The target is a bacterial plasmid stabilization system protein.

Target sequence: MYKIEVTKAFQEDIGRLDRKVARLVLDKAEWIAEHPEAARFPLRHMPEDLRGLHKYRAGDYRMFFWIAHERQHMVLYRVLHRSEAYRQLGL

Starting binder sequence: MSKKAIRLIKKAIKIIKKLLKKGKITPKQAKILLAIVMAGTKESLKDFFYLIGKILNEQQDDPEIEEYQDEVQDYMETFYRDVAQ

Predicted starting complex, target first:
Amino acid sequence: MYKIEVTKAFQEDIGRLDRKVARLVLDKAEWIAEHPEAARFPLRHMPEDLRGLHKYRAGDYRMFFWIAHERQHMVLYRVLHRSEAYRQLGL
Amino acid sequence: MSKKAIRLIKKAIKIIKKLLKKGKITPKQAKILLAIVMAGTKESLKDFFYLIGKILNEQQDDPEIEEYQDEVQDYMETFYRDVAQ
Repeated sequence: MYKIEVTKAFQEDIGRLDRKVARLVLDKAEWIAEHPEAARFPLRHMPEDLRGLHKYRAGDYRMFFWIAHERQHMVLYRVLHRSEAYRQLGL
Repeated sequence: MSKKAIRLIKKAIKIIKKLLKKGKITPKQAKILLAIVMAGTKESLKDFFYLIGKILNEQQDDPEIEEYQDEVQDYMETFYRDVAQ
């Protein structure tokens, strides 16, 4: 199982979520940490500072993260409603 | 072969046919994906998820592709829950 690290931005995002949604998001993150091969292909056309970023769906929300296979960890960056993801990240 | 595995193989075939009909994969890609699925092992289904994920990710600029990625994600989670254990 990969180690899960979180950014300050992710902590702020998840803190704004309804408790049930936050649980769903964290369950999805743990699932990826147990099956890291499921996070196979980073988003294309990302700016340099977001290179390698992955997206994973959790209901109406999108979880954004990096995976470092060589260190066997994942870094949770943001969790945004699908409409907010488009507005903030162009996704 | 278990009932759950057979259902997942049938679902994978349906996804391949849908993508081919909608022009999201080529006939060559569909043939390869089908061959992988028909091998019917846990390892071959993992290879299926790798390859179909790659193909869909390469089309990220197509606004229709996200619905297929969502379908594949749901299917992949079901596979790992019900079959790959």

All structures and binding changes here are computed, not measured, and reflect how a structure prediction model rates each variant's interface.

## Variant 1: E58Y and M76Q

With E58Y and M76Q, the binder is more likely to bind than the starting design, by the model. In helix 3, Glu58 only grazes the target's Arg44, whereas Tyr58 makes a backbone hydrogen bond to it. In helix 4, Met76 lies against the target's Trp31 and Ala38, and the more polar Gln76 keeps the Trp31 contact. The binder's Asn57 loses its hydrogen bond to the backbone of target Pro42. Either edit could account for the gain, and both enter the parent sequence, the best design so far.

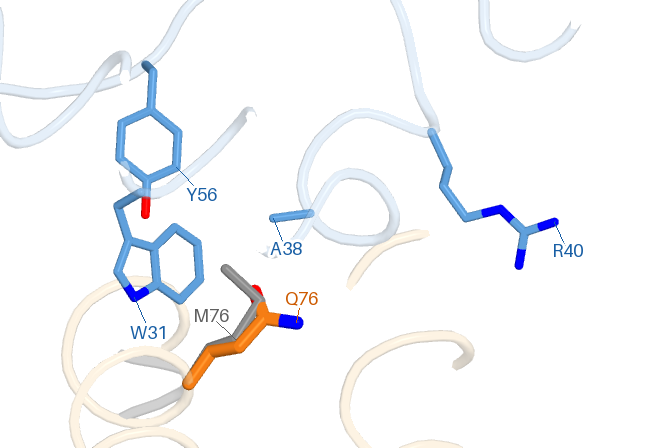
M76Q, with the old side chain in gray, the new one in orange, and target residues Trp31, Ala38, Arg40 and Tyr56 in blue. Only one of the repeated predictions is pictured each time, with dashes for its possible hydrogen bonds; only those that persist from model to model count as bonds in the text.

## Variant 2: I36K

I36K raises computed binding. Neither isoleucine nor lysine at this helix 2 position holds a steady contact with the target, so the effect is presumably indirect. Elsewhere, the binder's Asn57 regains its bond to the target's Pro42 backbone, and Tyr58 settles against target Arg44. Lys36 joins the parent sequence.

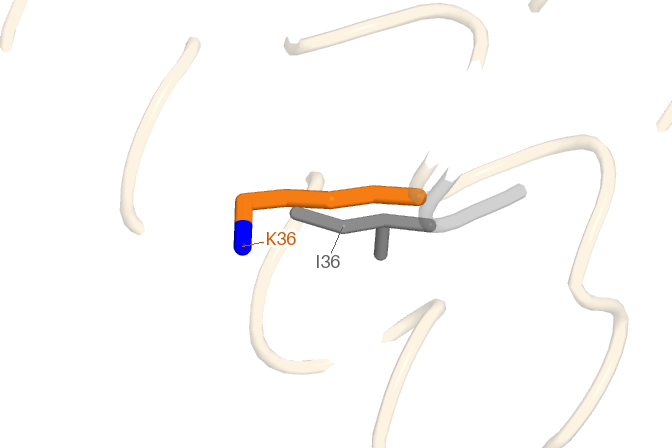
I36K, with no target residue near enough to be drawn.

## Variant 3: Q73F

Q73F is predicted to destabilize the complex severely. From helix 4, Gln73 rests on the target's Tyr56 and Arg57 and hydrogen bonds to the Arg57 backbone. Phe73 retains only the contact with Tyr56. A phenyl ring cannot replace the amide's hydrogen bond, which suggests that this target strand needs a polar partner. The parent sequence keeps Gln73.

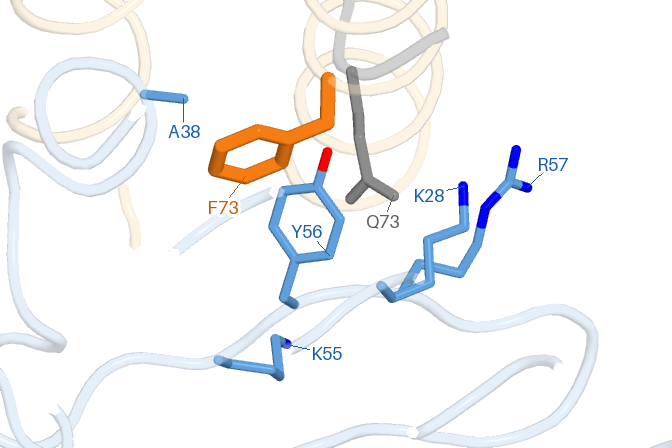
Q73F beside the target's Lys55, Tyr56 and Arg57.

## Variant 4: Q76L and Y80F

Computed binding falls sharply with Q76L and Y80F. In the parent sequence, Gln76 now touches the target's Ala38, and Leu76 does the same. Phe80 lies against target Trp31, His35 and Glu37 just as Tyr80 does, but without the hydroxyl it cannot hydrogen bond to Glu37. That bond is the visible loss, though the leucine may also contribute. Neither edit is kept.

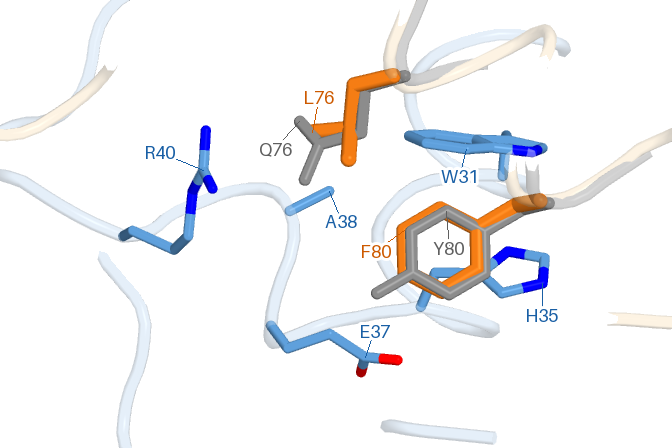
Y80F and Q76L near the target's Trp31, His35, Glu37 and Ala38.

## Variant 5: K54I and D70E

The model finds the binder much less likely to bind with K54I and D70E. In helix 3, Ile54 preserves the contact Lys54 makes with target Phe41. In helix 4, Asp70 holds the target's Arg57 through a salt bridge and a backbone hydrogen bond. The longer Glu70 still touches Arg57 but gives up both bonds and pairs with target Arg62 instead. The binder's Asn57 also loses its bond to Pro42, and Tyr58 no longer rests on Arg44. Side-chain length may matter as well as charge at position 70, although the isoleucine could share the blame. Both edits are dropped.

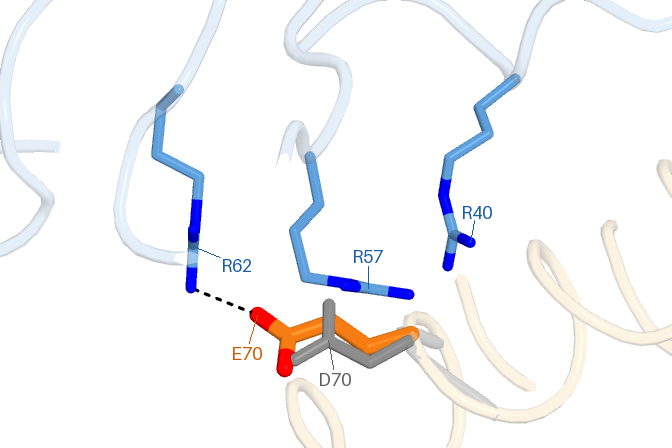
D70E with the target's Arg40, Arg57 and Arg62.

## Variant 6: Q76Y

Q76Y lowers computed binding drastically. Gln76 sits against the target's Ala38, but with tyrosine there the model cannot place the binder reliably, so there are no new contacts to interpret. Since methionine and glutamine both fit, a bulky, rigid ring may simply need too much room. Gln76 stays.

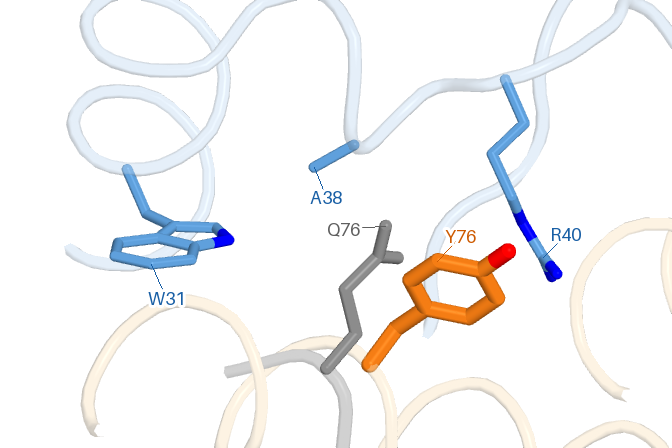
Q76Y beside the target's Trp31, Ala38 and Arg40.

## Variant 7: N57S

N57S leaves computed binding essentially unchanged. The shorter Ser57 still touches the target's Phe41 but lacks the hydrogen bond from Asn57 to the Pro42 backbone. That bond appears dispensable, consistent with its absence from variant 1. With nothing gained, the parent sequence retains Asn57.

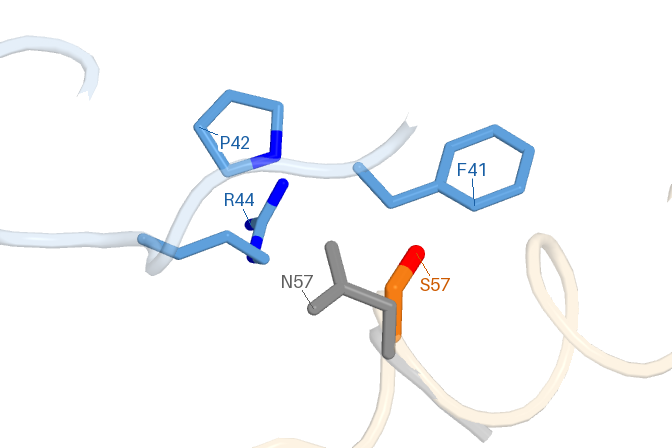
N57S next to the target's Phe41, Pro42 and Arg44.

## Variant 8: K54L and Q60V

Together, K54L and Q60V are predicted to destabilize the complex greatly. In the parent sequence, Lys54 leans on target Phe41, while Gln60, in the loop between helices 3 and 4, lies along target Leu43 and Arg44 and hydrogen bonds to the Arg44 backbone. Valine's side chain cannot make that bond, but the variant has no dependable pose from which to tell the edits' effects apart. Both are discarded.

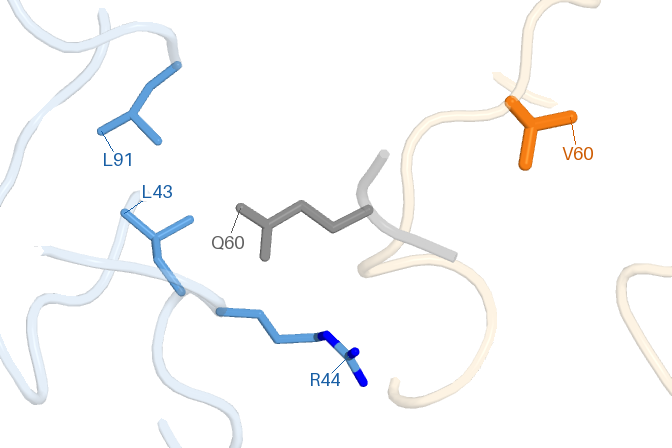
Q60V, with the variant laid onto the parent sequence's pose, near the target's Leu43, Arg44 and Leu91.

## Variant 9: G53P and E66N

G53P with E66N makes the binder less likely to bind, by the model. Pro53 reaches the target's Phe41, which Gly53 scarcely touches, but proline tends to distort a helix. In helix 4, Glu66 forms salt bridges with target Lys55 and Arg62, whereas neutral Asn66 merely brushes Lys55. The binder's Asp70 picks up a salt bridge to Arg62. Lost charge pairing, strain in helix 3 or both could explain the decline, and the parent sequence stands.

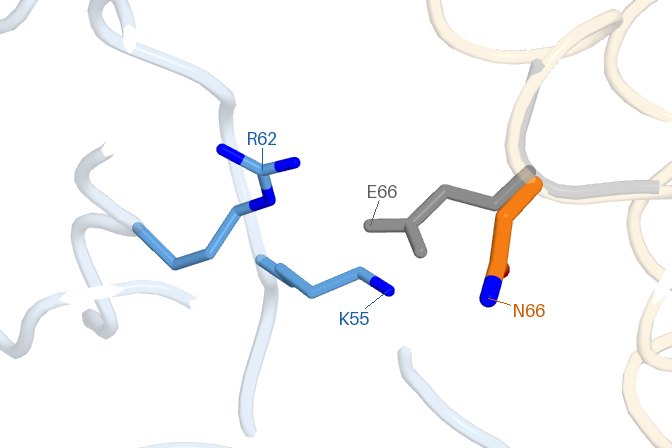
E66N with the target's Lys55 and Arg62.

## Variant 10: Q60F and D61A

Computed binding drops steeply with the loop edits Q60F and D61A. Phe60 abandons the target's Arg44, including the backbone hydrogen bond, and lodges among Leu43, Lys55, Phe64, Tyr86 and Leu91. Asp61 is only in glancing contact with target His45, as Ala61 is with Tyr86. New bonds also form from binder to target: Asn57 to the Phe41 backbone, Gln69 to Lys55, and Asp70 to Arg62. These additions apparently do not make up for disturbing the loop's original arrangement. Neither edit carries forward.

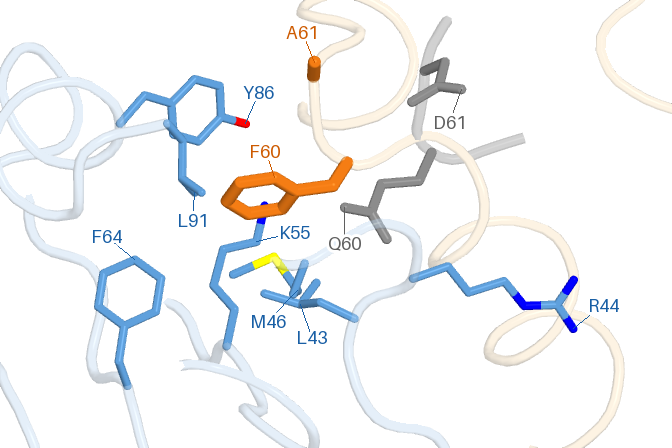
Q60F and D61A among the target's Leu43, Arg44, Lys55, Phe64, Tyr86 and Leu91.

## Variant 11: G53K and T78I

G53K and T78I are predicted to stabilize the complex. Where Gly53 hardly meets the target, Lys53 lies against Phe41 and hydrogen bonds to the backbone of Ala38. Lysine suits this spot, with a hydrocarbon stem for the ring and an amino tip for a carbonyl, and it favors a helix more than glycine does. Position 78, in helix 4, has no lasting target contact before or after. Lys53 is thus the likelier source of the gain, though it is not tested alone. Both edits pass into the parent sequence.

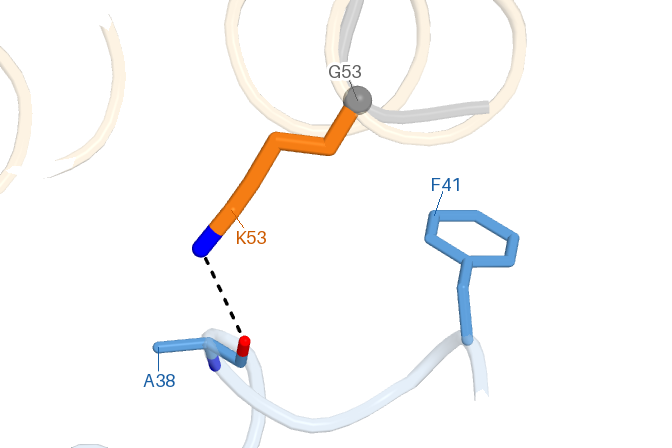
G53K beside the target's Ala38 and Phe41.

## Variant 12: E66K and D74N

With E66K and D74N, binding becomes far less likely according to the model, which settles on no convincing pose. In the parent sequence, Glu66 pairs with target Lys55 and Arg62, and Asp74, further along helix 4, pairs with Arg57. Reversing one charge and removing the other probably trades attraction for repulsion at this basic surface. Both acidic residues stay.

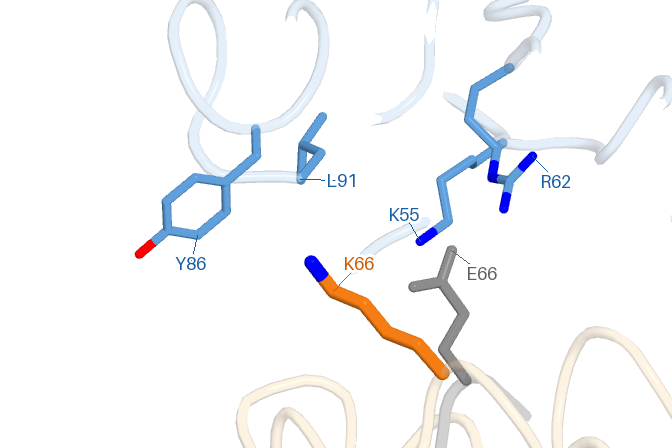
E66K near the target's Lys55, Arg62, Tyr86 and Leu91.

## Variant 13: E66M and D70N

E66M and D70N bring computed binding down. Met66 only skims the target's Lys55, without the salt bridges of Glu66. Asn70 keeps the packing and backbone hydrogen bond with target Arg57, but an ordinary hydrogen bond replaces the salt bridge. Because the grip on Arg57 otherwise survives, the missing negative charges are a plausible cause, though their shares cannot be separated. The parent sequence is unchanged.

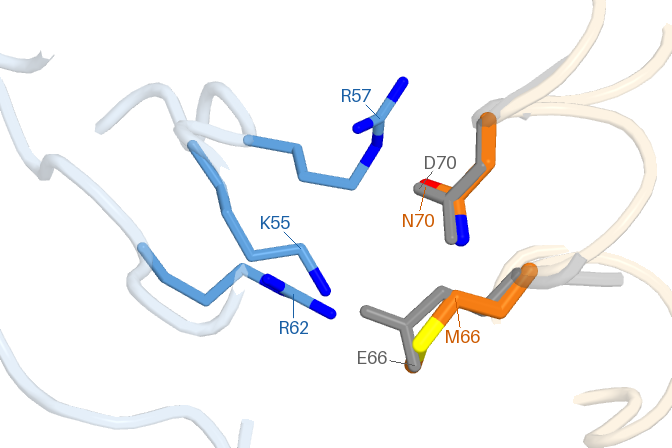
D70N and E66M with the target's Lys55, Arg57 and Arg62.

## Variant 14: Y50F and Q60F

The combination of Y50F and Q60F is predicted to destabilize the complex. In helix 3, Tyr50 covers the target's Arg40 and Phe41, while Phe50 touches only Phe41. This time Phe60 lies against target Arg44 and His45, losing the Leu43 contact and, again, the hydrogen bond to the Arg44 backbone. That bond is missing from both Phe60 variants, hinting at its value, though each carries another edit. Tyr50 and Gln60 are retained.

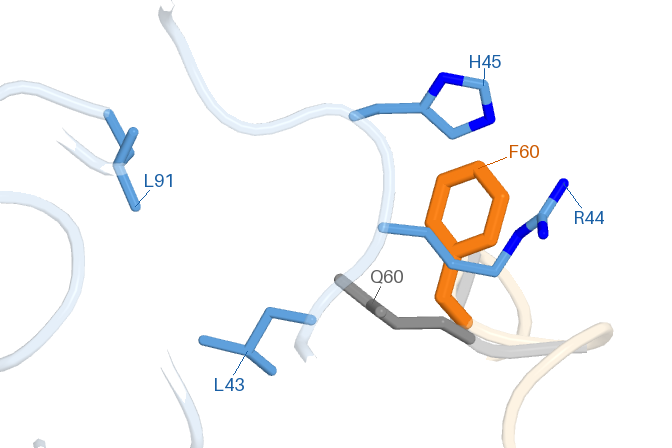
Q60F beside the target's Leu43, Arg44, His45 and Leu91.

## Variant 15: E77Q

E77Q causes a large fall in computed binding. In helix 4, Gln77 still rests on the target's Trp31 and hydrogen bonds to Tyr56, as Glu77 does, but the salt bridge with Lys28 becomes a hydrogen bond. The binder's Asp70 also loses its backbone bond to target Arg57. Glutamine and glutamate are nearly the same shape, so this lone edit points strongly to a need for the charge. Glu77 stays.

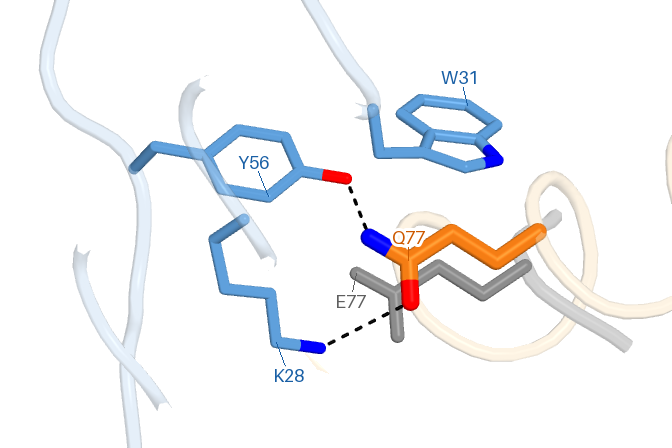
E77Q with the target's Lys28, Trp31 and Tyr56.

## Variant 16: K54F and Q73K

By the model, K54F and Q73K leave the binder much less likely to bind. No trustworthy pose emerges to compare with the parent sequence, where Lys54 meets target Phe41 and Gln73 engages Tyr56 and Arg57. Lys73 would bring a positive charge next to Arg57, and Phe54 could crowd Phe41, but both explanations are conjecture. Neither edit is adopted.

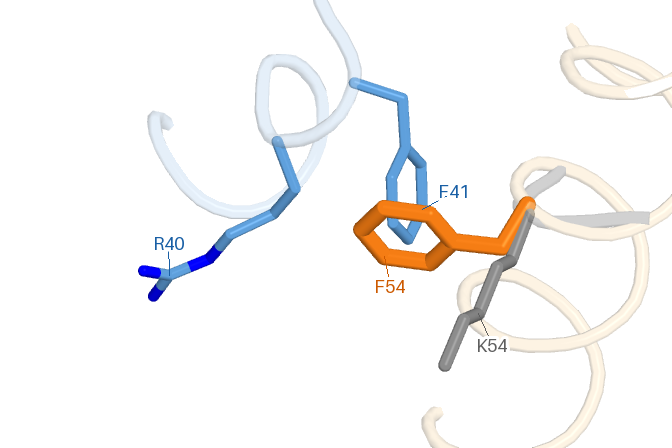
K54F, with the variant laid onto the parent sequence's pose, near the target's Arg40 and Phe41.

## What the target wants from a binder

The best design is variant 11, carrying I36K, G53K, E58Y, M76Q and T78I. It has a confidently predicted interface and is far more likely to bind than the starting design, by the model.

Final binder sequence: MSKKAIRLIKKAIKIIKKLLKKGKITPKQAKILLAKVMAGTKESLKDFFYLIKKILNYQQDDPEIEEYQDEVQDYQEIFYRDVAQ

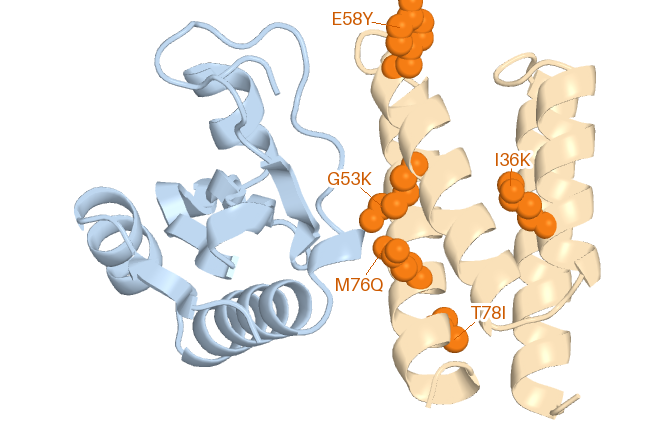
The whole final complex, with the target in pale blue, the binder in pale orange, and side chains that differ from the start as orange spheres.

The predictions favor an acidic face on binder helix 4, with Glu66 facing the target's Lys55 and Arg62, Asp70 and Asp74 facing Arg57, and Glu77 facing Lys28. They also favor side chains that both pack and hydrogen bond: Gln73 at the target's Arg57 backbone, Tyr80 at Glu37, and Gln60 at the Arg44 backbone. Binder position 76 appears to suit a flexible side chain such as glutamine against target Trp31 and Ala38.

On helix 3, the favored arrangement gathers Tyr50, Lys53, Lys54 and Asn57 around the target's Phe41, with Lys53 also bonding to the Ala38 backbone and Tyr58 resting on Arg44. Binder position 57 tolerates serine, and lysine is preferred to isoleucine at position 36, away from the interface.

The predictions argue against neutralizing or reversing the acidic residues, lengthening Asp70, placing tyrosine at position 76, or making Lys54 and the hydrogen-bonding residues hydrophobic. The evidence is firmest at binder positions 73, 76 and 77, where single edits isolate the effect; the other warnings rest on paired edits.